The target is a histidine kinase from Pseudomonadota, possibly a single domain of it: MYVGDILRTNRAPAVTIGSSETVSIAANLMYASNVGALVVRNGSRSVDAAVIGMFSERDVVAVIAERGTGGLAAKVAQFISPRPLLSCNSQDALTDVERLMARHDIRHIPVIDNGRLVGVVSMRDIGFALEEAACAA

The starting nanobody, numbered sequentially along its chain: QLQLVESGGGLVQAGGSMRLSCAASGFSDIRWSGWHRQAPGKQRELVAKIQGGRTDYDDSVKGRFTISRDNTKNTVYLQMNSLKVEDTAVYYCAALVEEEPAAELYWGQGTQVTVSS

Backbone model:
Amino acid sequence: MYVGDILRTNRAPAVTIGSSETVSIAANLMYASNVGALVVRNGSRSVDAAVIGMFSERDVVAVIAERGTGGLAAKVAQFISPRPLLSCNSQDALTDVERLMARHDIRHIPVIDNGRLVGVVSMRDIGFALEEAACAA
Amino acid sequence: QLQLVESGGGLVQAGGSMRLSCAASGFSDIRWSGWHRQAPGKQRELVAKIQGGRTDYDDSVKGRFTISRDNTKNTVYLQMNSLKVEDTAVYYCAALVEEEPAAELYWGQGTQVTVSS
Repeated sequence: MYVGDILRTNRAPAVTIGSSETVSIAANLMYASNVGALVVRNGSRSVDAAVIGMFSERDVVAVIAERGTGGLAAKVAQFISPRPLLSCNSQDALTDVERLMARHDIRHIPVIDNGRLVGVVSMRDIGFALEEAACAA
Repeated sequence: QLQLVESGGGLVQAGGSMRLSCAASGFSDIRWSGWHRQAPGKQRELVAKIQGGRTDYDDSVKGRFTISRDNTKNTVYLQMNSLKVEDTAVYYCAALVEEEPAAELYWGQGTQVTVSS
């Protein structure tokens, strides 16, 4: 079973945010959209905009823990790792992606095919899909 | 391309009413629409959201404000009643628009609401 199999199911698509938006706006967007993480783009919402990271509920918690409520005014850009983006592609096996995410302690990973964002998968999505496949066998 | 245009803001006395409108053009598949506001020196905060007929409100405006949508005009409204001085803010229309590969957040330019007493 592959990442692309999850993306083809009729799930809510990923939600993006520009890196120049504040942490406060990111938190509001996650809440209003009922998502646990956002794909962060470098200042543009077009398909040509570079994905530069993920920003999650855990990151909001970390911002508040480290900076207090004053951290809500900071830009998302300040909390994006300068390290290369951790991603997968639609043809990766779900078990390999699950292992990768567990190793790096991440719960959401962007799916990038040929340099373009095609979706996001969560650890919960992978777990649910693997349980369904096991039950059908 | 989606464009969000607010109208209806202005000056109103405390206890008064006002209706804001947000017209969306360039037709897109909108997952949800909403209103945010930003008072001087404060962060922009969600006021009201509408998605598929379901509405959600910040506690500070519940019972006083009503969000609604006219799908034939692709317009979202915020009816504000029993206005208080603390409702003074710039009000921004927001829409989460389904686009490939991911939904994108759009903002209007904002409209000033000033409540005097």

All structures and outcomes here come from computation rather than experiment.

## Candidate 1

Is R31H+L96H predicted to strengthen or weaken binding?

It is predicted to weaken it, so the starting design remains the baseline. There, binder Arg31 in CDR1 rests against target Pro13, and Leu96 in CDR3 against target Val15. The variant cannot be placed reliably. Polar histidine may suit valine poorly, though either replacement could be responsible.

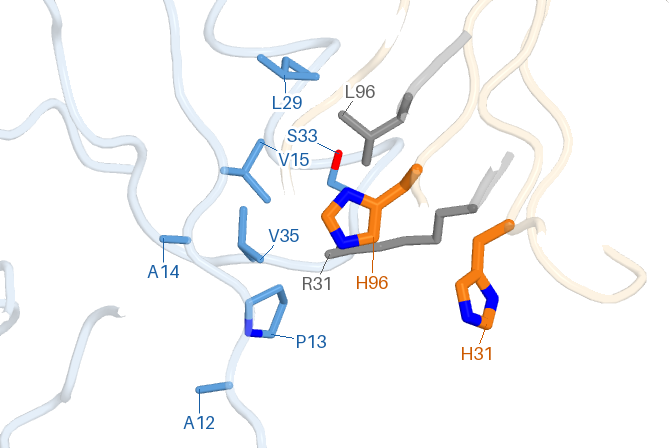
L96H+R31H near target Pro13 and Val15, with old side chains gray, new ones orange and target residues blue. The close-ups each come from a single predicted structure, whose polar contacts are dashed; only those that persist from model to model count as bonds in the text.

## Candidate 2

Does L96I+E98R undermine the baseline's predicted binding?

Yes, it does, and is dropped. Binder Leu96 meets target Val15, while Glu98 only grazes target Pro13. The new contacts are uncertain, so altered branching at 96 and reversed charge at 98 are both possible causes.

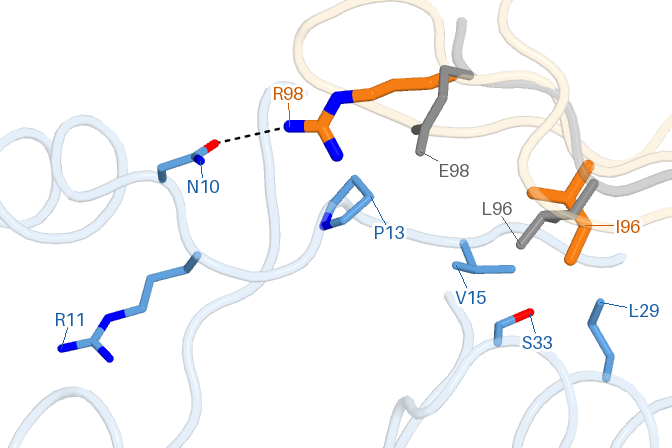
L96I+E98R near target Arg11, Pro13 and Val15.

## Candidate 3

I only have budget for variants expected to bind better. Does K49I+L105Y qualify?

It doesn't; predicted binding goes down. Binder Lys49 in CDR2 touches target Ala32 and hydrogen-bonds to its backbone, while Leu105 lies against target Leu29. No dependable structure emerges, but isoleucine's side chain cannot make that bond, and tyrosine may be too bulky.

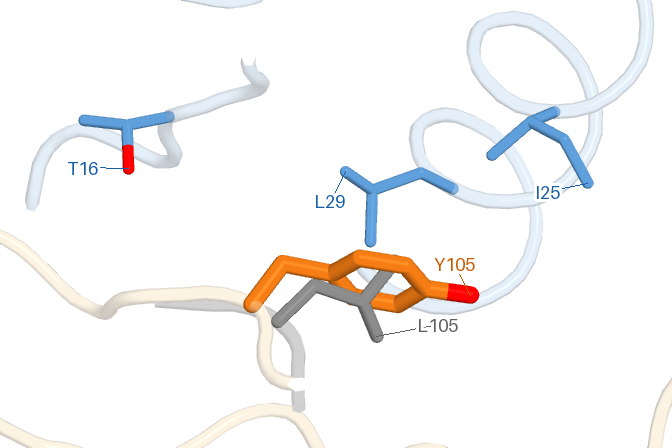
L105Y near target Thr16, Ile25 and Leu29.

## Candidate 4

Is E104I predicted to strengthen or weaken binding?

Neither; predicted binding stays about the same, and the baseline stands. Binder Glu104 hydrogen-bonds to target Thr16 and forms a salt bridge with target Arg41. Isoleucine gives these up to touch target Val47, while binder Gln43 gains contact with target Leu72. Nonpolar packing may offset the lost polar bonds.

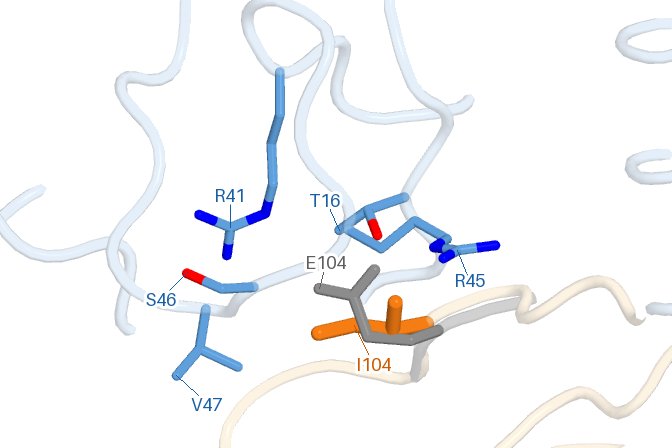
E104I near target Thr16, Arg41 and Val47.

## Candidate 5

Does P101A undermine what the baseline is predicted to do well?

No, it builds on it and becomes the baseline. Binder Pro101 sits against target Leu117 and Val118. Alanine keeps the Val118 contact and adds a backbone hydrogen bond with Ala14, in a target strand. Unlike proline, alanine has an amide hydrogen and a less constrained backbone, which probably favors this pairing.

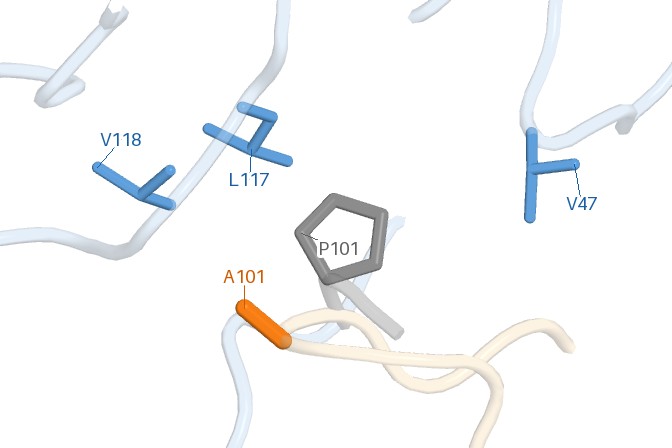
P101A near target Val47, Leu117 and Val118.

## Candidate 6

On a budget reserved for improvements, does A102T+E104D qualify?

It qualifies; predicted binding goes up, and both replacements are kept. Binder Ala102 only skims the surface, whereas threonine reaches target Leu117. Binder Asp104 holds the bonds to target Thr16 and Arg41 with a shorter side chain, despite losing some packing. Either change could supply the gain.

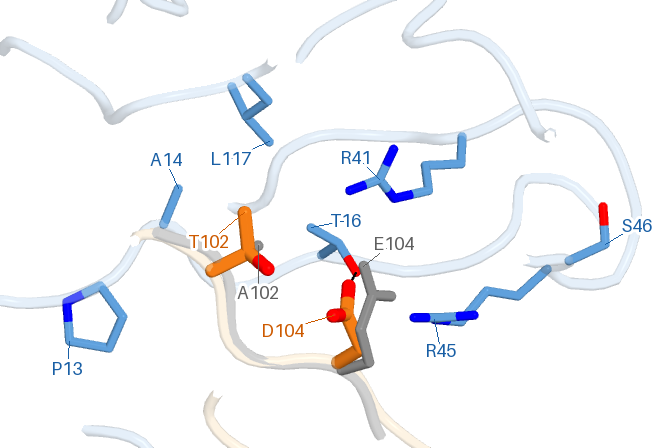
A102T+E104D near target Thr16, Arg41 and Leu117.

## Candidate 7

Should we expect E98Y+T102F to strengthen or weaken binding?

It is predicted to weaken it greatly. In the baseline, binder Glu98 leans on target Pro13 and Thr102 on target Leu117. Adding aromatic rings at both sites may crowd CDR3, but the variant's placement is too uncertain to show this.

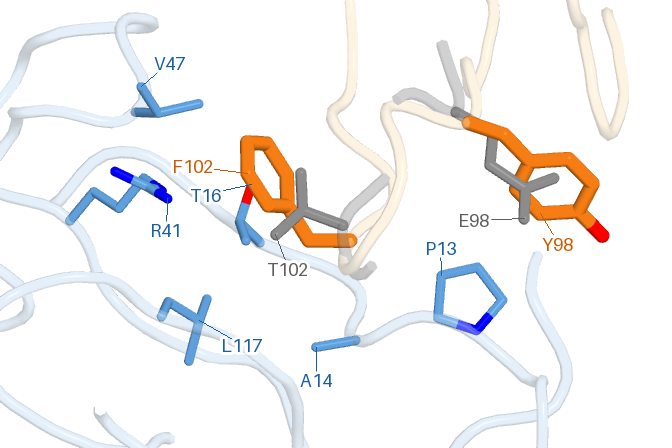
E98Y+T102F near target Pro13, Val47 and Leu117.

## Candidate 8

Does L96Y+L105V undermine the baseline's modelled hold on the target?

Yes, severely. Binder Leu96 and Leu105 make hydrophobic contacts with target Val15 and Leu29, respectively. With no trustworthy new structure, one can only infer that tyrosine is too large or that valine's branching fits poorly.

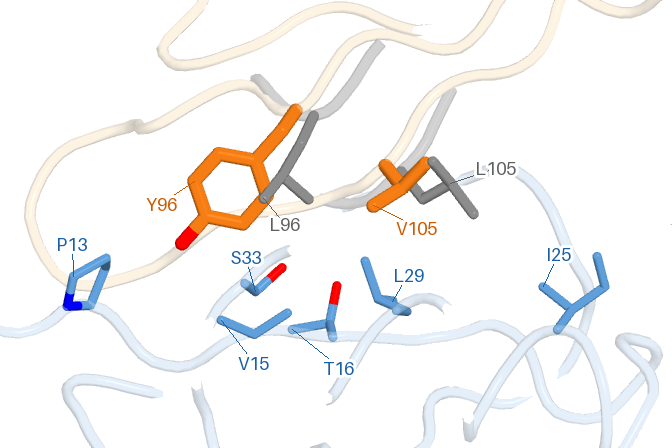
L96Y+L105V near target Val15, Ile25 and Leu29.

## Candidate 9

If I can only afford improvements, does T102M qualify?

It doesn't; predicted binding is flat, so binder Thr102 stays. Methionine retains the contact with target Leu117 and extends to target Thr16, Ser46 and Val47. The backbone of binder Leu105 also gains a hydrogen bond to target Arg45. These added contacts leave the flat result unexplained.

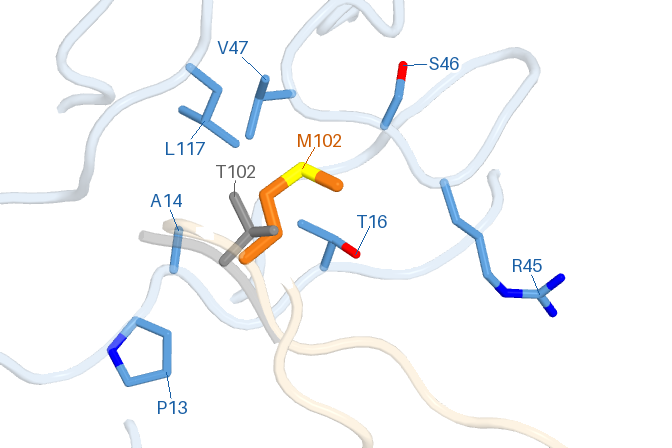
T102M near target Thr16, Ser46, Val47 and Leu117.

## Candidate 10

Is E98P+Y106N predicted to tighten or loosen binding?

It is predicted to loosen it sharply. Binder Glu98 touches target Pro13, and Tyr106 lies against target Arg45. Where their replacements settle is unclear. Proline may distort the loop, and asparagine lacks the aromatic face that often suits arginine.

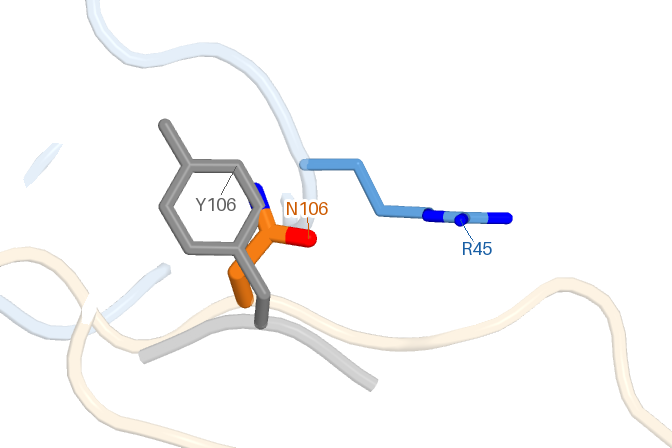
Y106N beside target Arg45.

## Candidate 11

Does A101Y+T102A undermine the baseline?

Yes, predicted binding falls. Binder Tyr101 keeps alanine's backbone bond to target Ala14 and its contact with target Val118, so the ring adds no new partner. Binder Ala102 largely lets go of target Leu117, and binder Arg31 and Ala103 lose target Pro13. This thinner packing may explain the decline.

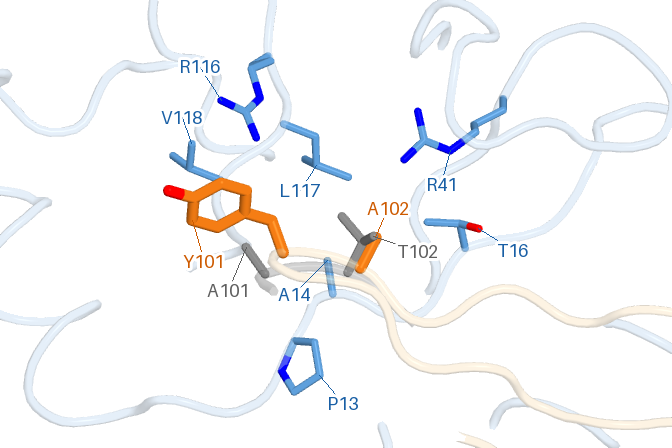
A101Y+T102A near target Ala14, Leu117 and Val118.

## Candidate 12

Does R31F+T102W earn a place in a budget for improvements?

It doesn't; computed binding goes down. Binder Phe31 meets target Pro13 as arginine does. Binder Trp102 keeps target Leu117 and adds target Ala14, Thr16 and Val47, but neighboring Ala103 loses target Val15. The large ring may shift the loop, though its effect is not isolated.

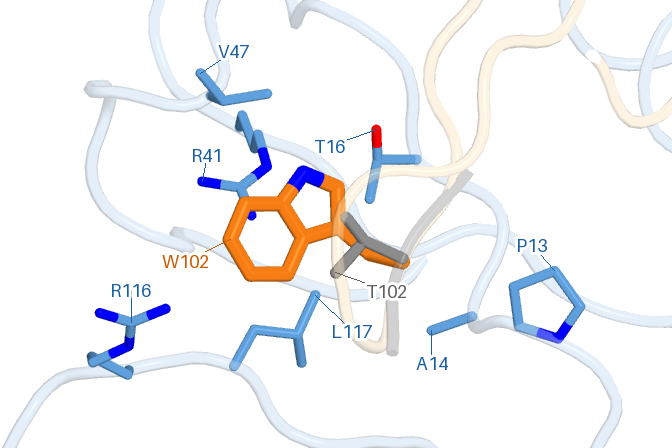
T102W near target Ala14, Thr16, Val47 and Leu117.

## Candidate 13

Is W32V+L105D expected to bind more strongly or more weakly?

The prediction is far weaker binding, with no reliable arrangement of the complex. Binder Trp32 in CDR1 covers Leu29 and Ala32 on a target helix, and binder Leu105 shares that leucine. Shrinking the tryptophan and putting a charge beside this nonpolar surface could each be costly.

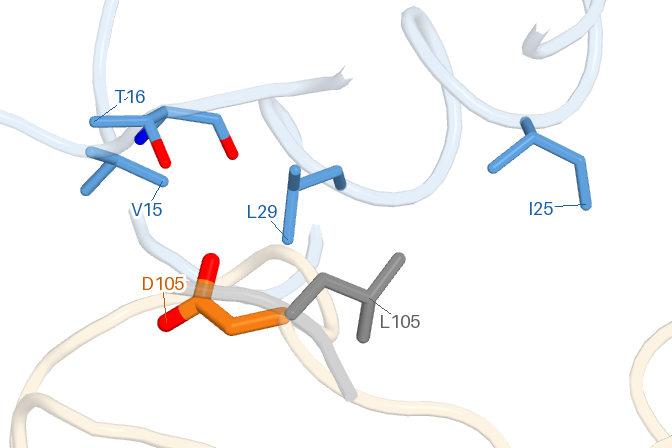
L105D laid onto the earlier design's pose, near target Val15, Ile25 and Leu29.

## Candidate 14

Does Q51E+G52D+T102M undermine the baseline's predicted binding?

No, it builds on it, and all three replacements carry forward. In binder CDR2, Glu51 only brushes target Ala32, as glutamine does, and position 52 still has no lasting contact. Binder Met102 trades target Leu117 for target Thr16, Arg45, Ser46 and Val47. Binder Glu100 also reaches target Val47, and the binder's Leu105 backbone bonds to target Arg45.

Since T102M alone is neutral, the acidic pair seems to contribute, perhaps together with methionine, although its own contacts do not show how.

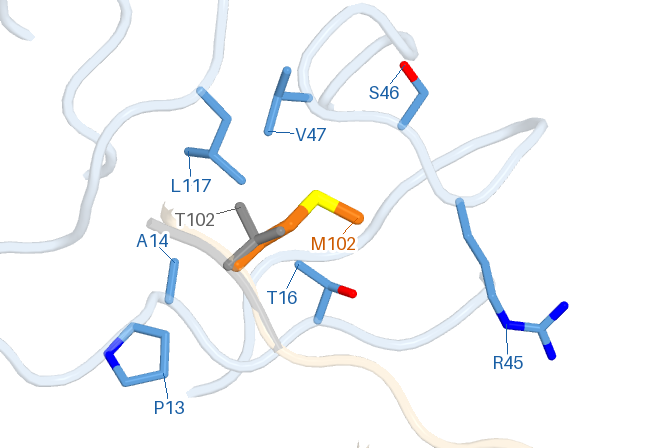
T102M near target Thr16, Arg45, Ser46 and Val47.

## Candidate 15

My budget still covers only improvements. Does E98Q+L105A qualify?

It qualifies; predicted binding rises, making this the baseline. Binder Gln98 keeps target Pro13, and Ala105 keeps both target Leu29 and the backbone bond to target Arg45. In the binder framework, Gln43 and Arg44 gain hydrogen bonds to target Ser24 and Asn28, respectively, while Trp107 loses its bond to target Glu21. Less charge or less bulk may let the framework settle differently against the helix.

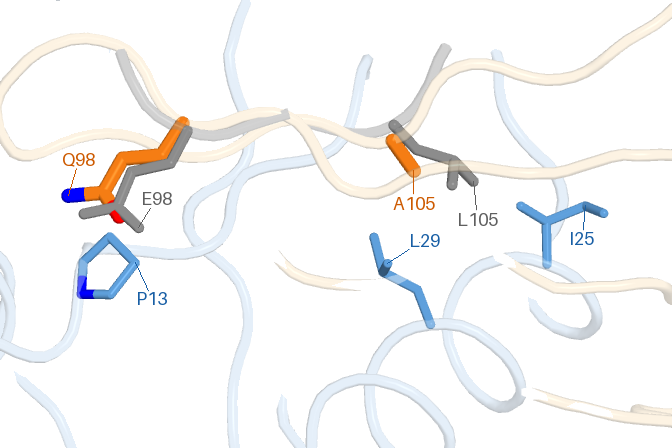
E98Q+L105A near target Pro13, Ile25 and Leu29.

## Candidate 16

Is Q98G+Y106D predicted to strengthen or weaken binding?

It is predicted to weaken it greatly. The binder gives up the side chains that rest on target Pro13 and Arg45, and its new position is unresolved. Glycine may slacken the loop, and aspartate's charge may be no substitute for a ring against arginine.

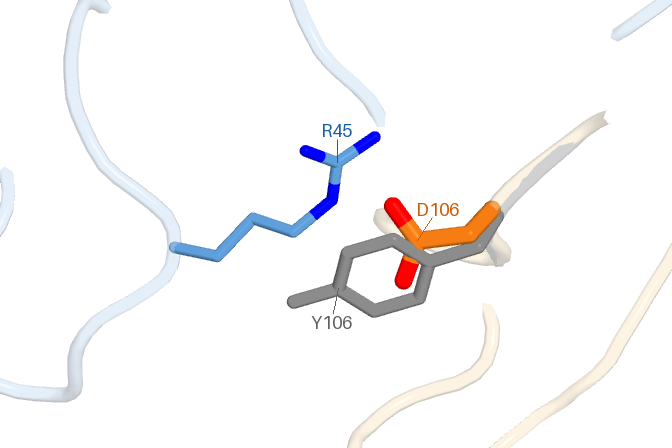
Y106D laid onto the earlier design's pose, beside target Arg45.

## What does this target want from a binder?

Candidate 15 is the best design, predicted to bind far better than the start. It carries Q51E+G52D+E98Q+P101A+A102M+E104D+L105A.

Its sequence: QLQLVESGGGLVQAGGSMRLSCAASGFSDIRWSGWHRQAPGKQRELVAKIEDGRTDYDDSVKGRFTISRDNTKNTVYLQMNSLKVEDTAVYYCAALVQEEAMADAYWGQGTQVTVSS

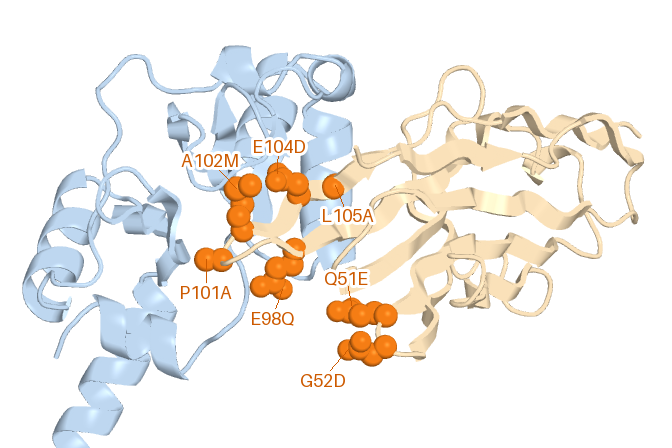
The final complex, with the target pale blue, the binder pale orange and side chains that differ from the start as orange spheres.

The predictions favor a CDR3 whose backbone pairs with the target strand at Ala14 and Thr16, through binder Ala101 and Ala103. Alanine in place of proline at 101 is the only gain traced to a single replacement. Nearby, the favored combination has neutral Gln98 on target Pro13, flexible Met102 across the target's Arg45 to Val47 loop, Asp104 facing target Arg41, and small Ala105 on target Leu29. An acid at binder position 104 appears optional, since isoleucine matches glutamate, while acidic residues at 51 and 52 seem to help indirectly.

The predictions also favor keeping the binder's hydrophobic Leu96 on target Val15, aromatic Tyr106 on target Arg45, and bulky Trp32 and hydrogen-bonding Lys49 at target Ala32. Every candidate that replaces one of these fares worse, though always alongside another change. With the same caveat, the predictions argue against aromatic rings at binder position 102 and a negative charge at 105. Extra contacts alone do not ensure better predicted binding.